# Shaping a nanobody against myelin-oligodendrocyte glycoprotein

A phenylalanine sits in a short loop of our target, flanked by a proline and a serine. Beside that loop lies a face of beta strands, where aromatic rings mix with charged side chains. This is the site for our nanobody (VHH), on the Ig-like V-type domain of myelin-oligodendrocyte glycoprotein from the marmoset Callithrix jacchus.

Target sequence: QFRVIGPSHPIQALVGDAAELPCRISPGKNATGMEVGWYRSPFSRVVHLYRNGKDQDGEQAPEYRGRTELLKDDIGEGKVTLKIRNVRFPDEGGFTCFFRDHSYQEEAAMQLKVE

Starting nanobody: EVQLVESGGGLVQPGGSLRLSCAASGFTINLDTEIHWVRRAPGKGEELVARLAPRLDLTYYADSVKGRFTISADISKNTAYLQMNSLRVEDTAVYYCARGGEGDYYEPGEINADHWGQGTLVTVSS

A model of the two together, with the target as the first chain:
Amino acid sequence: QFRVIGPSHPIQALVGDAAELPCRISPGKNATGMEVGWYRSPFSRVVHLYRNGKDQDGEQAPEYRGRTELLKDDIGEGKVTLKIRNVRFPDEGGFTCFFRDHSYQEEAAMQLKVE
Amino acid sequence: EVQLVESGGGLVQPGGSLRLSCAASGFTINLDTEIHWVRRAPGKGEELVARLAPRLDLTYYADSVKGRFTISADISKNTAYLQMNSLRVEDTAVYYCARGGEGDYYEPGEINADHWGQGTLVTVSS
């Protein structure tokens, strides 16, 4: 099917700046019809969700509302980047991105360091 | 008091099936509750077998069990389940149910749990 690949090193961001969290599938393919998202543990903290061809606000954790944008320029090749604006110290730590195509899903973990 | 009680283990032949149950008390399994199934084989460390985050129906399975095991939860019964099909001798282990704790994951197979059950033994043998 596919694997999900995130950054190999922690992403650095300054408080108040934006952070960009890239995530892609391999082999690359059009992910426009997939469910794509980022979450933090516990899994109840949805950072951003893309489903049914559009970004979804209803499941997003309150601390991320209004601060996230999914960059989709290359989603047709299975590449997306989550932009988190106005980064805060509580944003530091682990993030997991996932892609789901019907009943098949895979994920990748990544780390954000905030300074 | 938070408790998790596993049941459904036993002796089964290779190729067989078992369904493990994990009854929760002292807390509610809801859309925000992360449930883990972890196993420990004799002489081996802990292995995260499956993880469920109900809100988005997000699951993780160890490569060794993908396609054979299914994690689920029934919120109305406050119980989580692990359906184990096509069992192999290497699946022999004590299986623990655990509630996800606070903290970040840095790798998909990482275990982060704050309460554990006492375990149920699964033996796969001819």

Every structure and every shift in binding described here is computed, not measured. Residues are numbered sequentially along each chain, not by an antibody scheme.

At the start, the binder's CDR2 loop lays L56 and L58 against a hydrophobic patch that includes target Y39, V46 and F98. CDR1 meets target F43, and CDR3 reaches target R40, S41, A109 and Q111. Each candidate makes one change to the parent, meaning the best design so far.

## G103N

For the G103N candidate, we'd expect stronger binding than the starting design's, and it becomes the parent. This CDR3 position only grazes target S41 and P42 with either residue. Elsewhere, binder D32 meets target F43, and binder Y105 moves from target S41 to G94 and A109. Replacing a flexible glycine may favor a different loop shape.

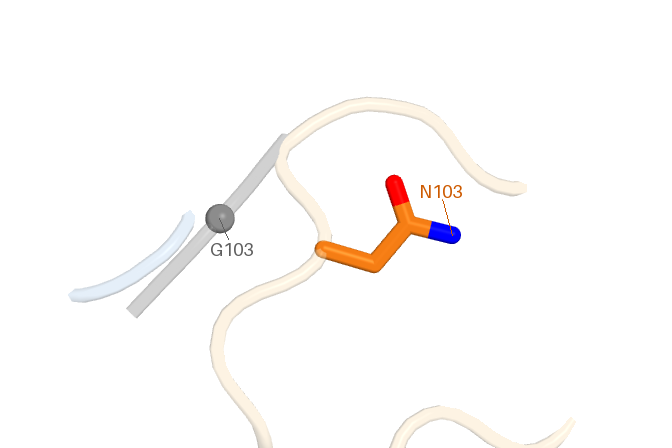
G103N in close-up, with the old side chain gray and the new one orange; target residues, blue in these views, are too distant to appear here. Each close-up shows one of several predicted models, with close polar atoms joined by dashes; only those that persist from model to model count as bonds in the text.

## D104T

Set against the parent, D104T is predicted to be the inferior binder. In CDR3, the aspartate's salt bridge with target R40 gives way to a backbone hydrogen bond with target G94, and binder L56 loses touch with target E59. The new bond apparently does not repay those losses, so D104 stays.

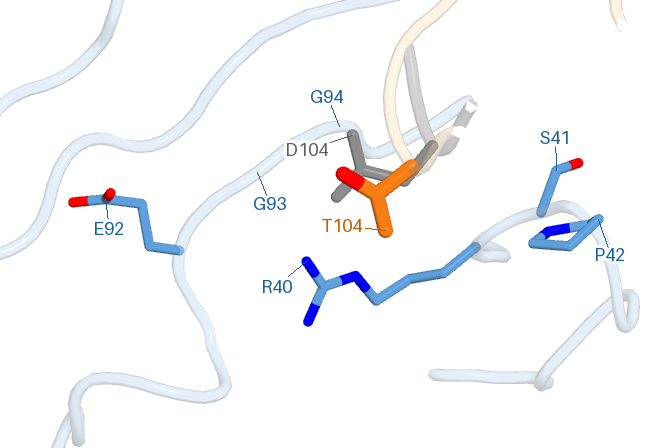
D104T with target R40, S41, P42, E92, G93 and G94.

## E102D

Next to the parent, the E102D candidate is modelled to bind about equally well. Both acids merely brush target P42 from CDR3, so shortening the side chain has little to disturb. The parent keeps E102.

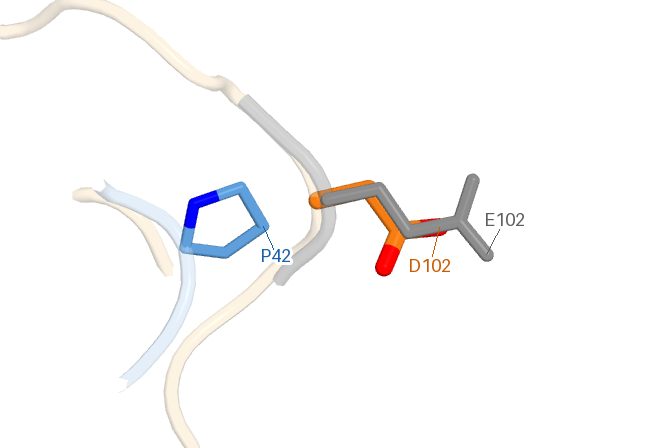
E102D beside target P42.

## G100E

Following G100E, the target is expected to be bound better than by the parent. This CDR3 glycine has no steady target contact, whereas glutamate hydrogen-bonds to target S41 and the backbone of F43, and rests against P42. Engaging that loop seems to outweigh two losses: binder E34's hydrogen bond to target S41, and binder D104's salt bridge with target R40, which is exchanged for a backbone bond to target G94. The change carries forward.

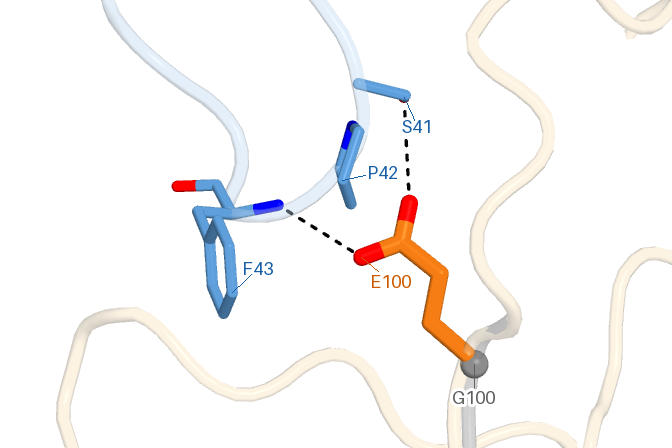
G100E with target S41, P42 and F43.

## A53V

Here is the prediction for A53V: binding is up. Alanine at this CDR2 position hardly reaches target S44, while the larger valine sits against target Y39, a good partner for a nonpolar side chain. Binder L56 also gains target Y39 while leaving L49, and binder E34 and D104 recover their links to target S41 and R40. Better coverage of the tyrosine plausibly helps, and V53 joins the parent.

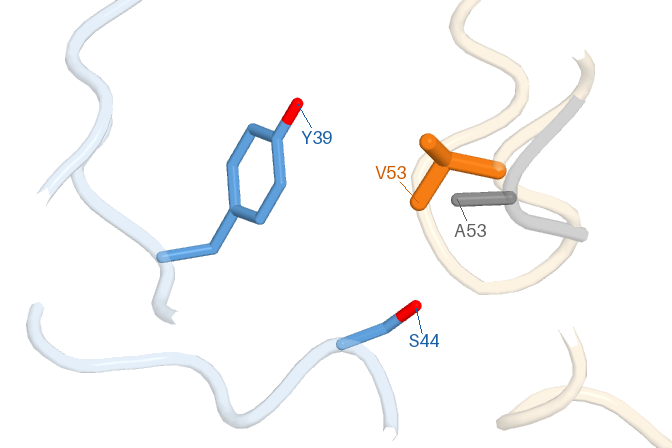
A53V with target Y39 and S44.

## R51H

For R51H, we'd expect binding to be far weaker than the parent's. The CDR2 arginine forms a salt bridge with target E107, but histidine, shorter and mostly neutral, finds no lasting partner. The bridges from binder R55 to target E59 and binder D104 to target R40 also disappear, suggesting that R51 helps hold the wider interface in place. It stays.

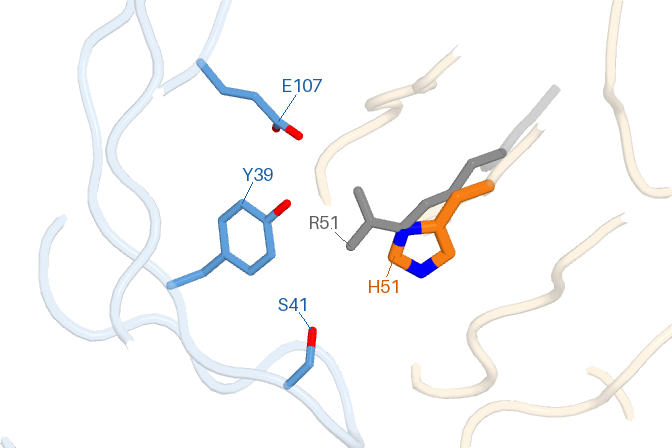
R51H with target Y39, S41 and E107.

## L58Y

Compared with the parent, L58Y has far inferior predicted binding. The CDR2 leucine nestles against target Y39, F98 and Q105. Tyrosine keeps the last two and hydrogen-bonds to target E107, but gives up Y39, while binder D63 ends up near the like-charged target E106. The ring probably fits this space poorly, and the change is dropped.

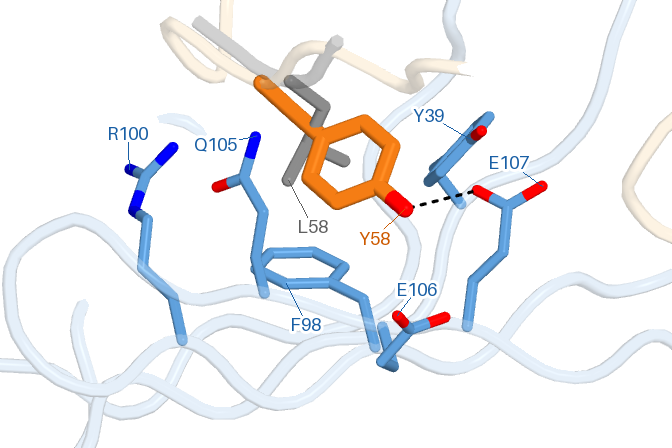
L58Y with target Y39, F98, Q105, E106 and E107.

## L58V

Next to the parent, L58V is computed to bind worse. Of leucine's three target partners, valine reaches only F98, and binder D104 loses target R40 and G93 despite some new contacts elsewhere. With a larger and a smaller residue both falling short, leucine's shape seems to matter, and the parent retains it.

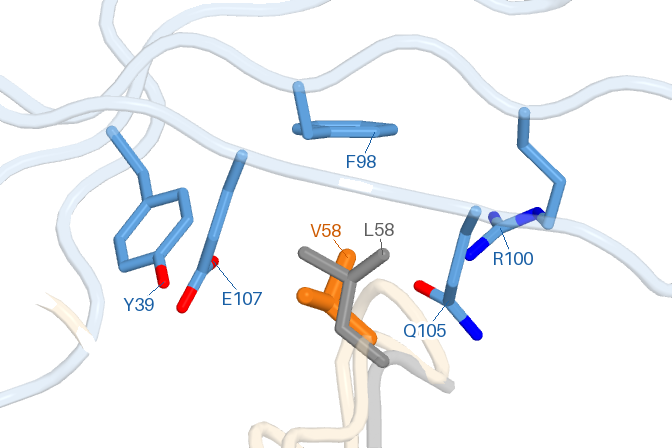
L58V with target Y39, F98 and Q105.

## D32F

After D32F, we predict the target will be bound less well than by the parent. Both residues lie against target F43 from CDR1, and binder R55 adds a hydrogen bond to the backbone of target E59. Pairing two aromatic rings sounds attractive, and the contacts do not explain the decline. D32 remains.

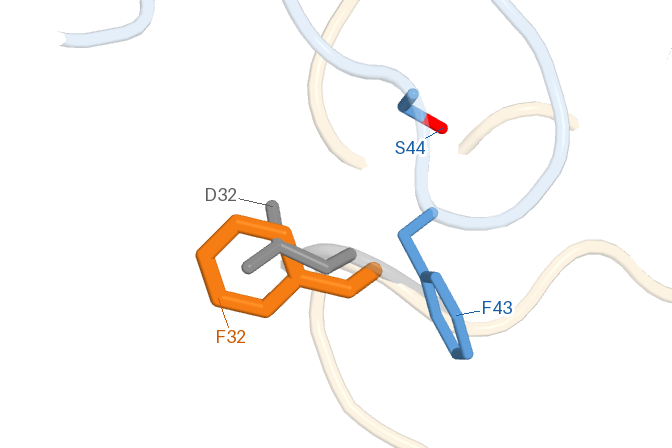
D32F with target F43 and S44.

## D57E

The computed call for D57E: binding is flat. This CDR2 residue makes a backbone hydrogen bond to target R100 before and after, an interaction that seems indifferent to a longer acidic side chain. The parent is unchanged.

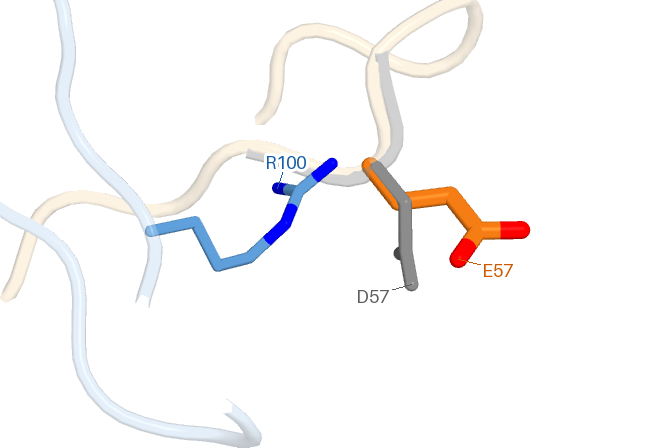
D57E beside target R100.

## G101P

For G101P, we'd expect much weaker binding than the parent's. Either residue only skims target P42, so the contacts offer no explanation. Proline restricts the backbone sharply, and CDR3 may need a conformation here that glycine allows. G101 is kept.

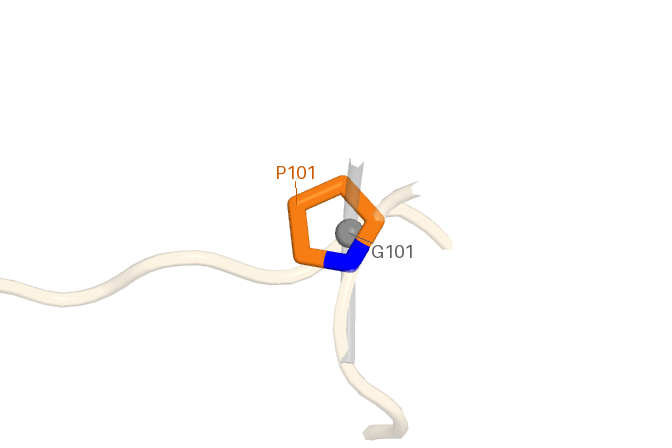
G101P, with no target residue near enough to draw.

## L56Y

Set against the parent, L56Y comes out far inferior in predicted binding. This CDR2 leucine touches target Y39, V46 and F98 and makes a backbone hydrogen bond to target R100. The tyrosine candidate cannot be placed reliably, so its contacts are unknown. Crowding of the patch is one possible cause, and the change is discarded.

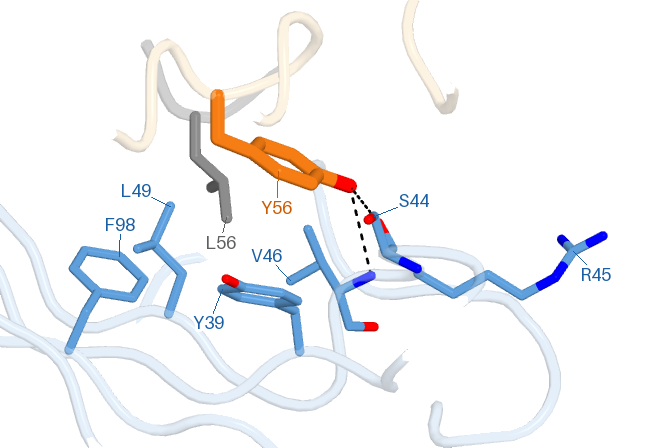
L56Y with target Y39, V46, L49 and F98.

## P108N

Beside the parent, P108N is modelled to bind worse. The CDR3 proline leans on target E107, which asparagine scarcely reaches. Losing that contact, and perhaps the ring's rigidity, may account for the drop. Proline stays.

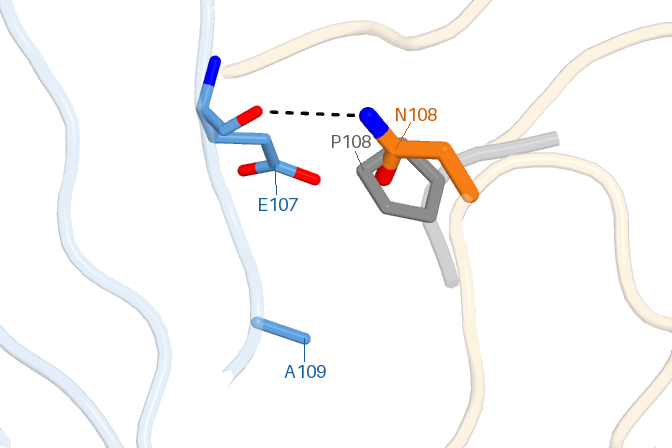
P108N with target E107 and A109.

## E107V

Following E107V in the binder's CDR3, the target is expected to be bound about as well as by the parent. Both side chains make only glancing contact with target A109. Binder E34 gains contacts with target S41 and P42, and binder R51 a hydrogen bond to that serine, without evident benefit. The change is not adopted.

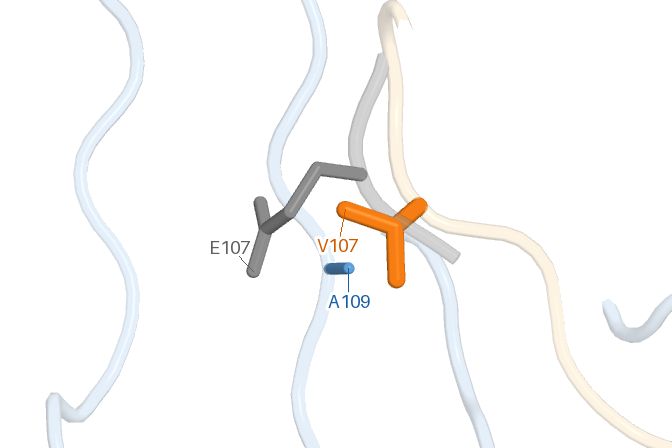
Binder E107V beside target A109.

## L56M

Here is the prediction for L56M: binding is down. Methionine preserves the contacts with target Y39, F98 and R100 but loses V46. As the tyrosine candidate also suggests, compact, branched leucine may simply fit this patch better. It remains in the parent.

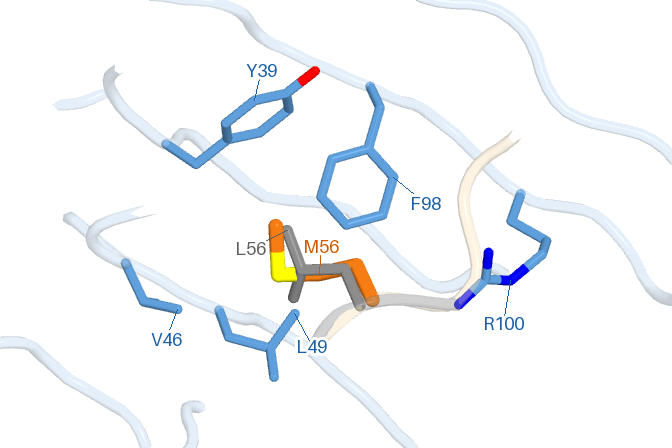
L56M with target Y39, V46, L49, F98 and R100.

## P54I

For P54I, we'd expect binding to be stronger than the parent's. Neither residue holds a steady target contact, but the surroundings shift. Binder R55 trades its salt bridge with target E59 for hydrogen bonds to the side chain and backbone of target S44. Binder L31 gains a backbone bond to that serine as binder E34 loses its own bond there. Removing proline may let CDR2 settle differently, and this candidate becomes the parent.

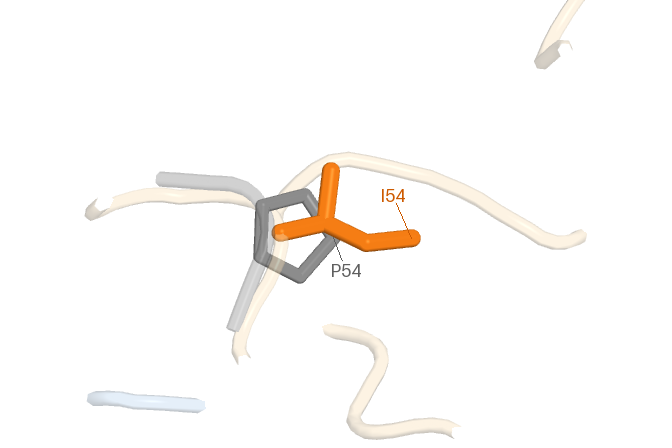
P54I, with no target residue near enough to draw.

## D104Y

Weighed against the parent, D104Y is far inferior in computed binding. Aspartate pairs with target R40 and rests on G93, while tyrosine makes no stable contact. Binder Y105 also loses target G94, and binder L31 and R55 each lose a hydrogen bond to target S44. Together with D104T, this suggests a preference for a small acid here. The change is rejected.

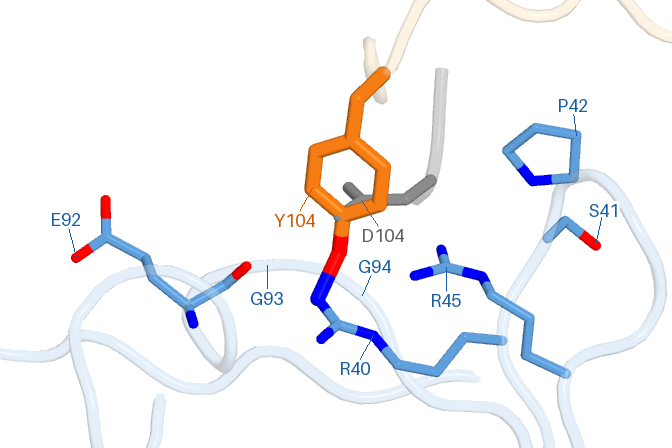
D104Y, with the parent overlaid on the new pose, near target R40, R45, G93 and G94.

## The resulting design: A53V/P54I/G100E/G103N

The best design overall carries A53V/P54I/G100E/G103N. It is predicted to bind far better than the starting nanobody, and its interface is modelled with confidence.

Final sequence: EVQLVESGGGLVQPGGSLRLSCAASGFTINLDTEIHWVRRAPGKGEELVARLVIRLDLTYYADSVKGRFTISADISKNTAYLQMNSLRVEDTAVYYCAREGENDYYEPGEINADHWGQGTLVTVSS

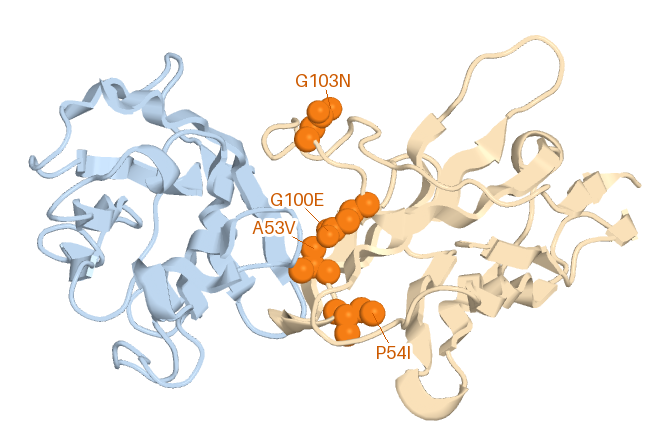
The whole final complex, with the target pale blue, the binder pale orange and the A53V/P54I/G100E/G103N side chains as orange spheres.

## What this target wants

The predictions favor branched aliphatic side chains in CDR2: valine at binder position 53 against target Y39, and leucines at 56 and 58 against target Y39 and F98. Around them, they favor complementary charges, with binder R51 facing target E107 and binder D104 facing target R40. Binder T59, K66 and Y105 also line the modelled interface, though no candidate tests them.

Near the target's S41 to S44 loop, the predictions prefer glutamate at binder position 100, although its initial contacts are not among the final design's steady ones. They also favor isoleucine at 54, glycine at 101 and asparagine at 103, probably for loop shape, along with the original binder D32 and P108. Binder positions 57, 102 and 107 each tolerate the one substitution tried.

The changes to avoid, by these predictions, are above all tyrosine at binder positions 56, 58 or 104, histidine in place of R51, and proline at 101. This site appears to reward close fit and matched charge more than added aromatic bulk.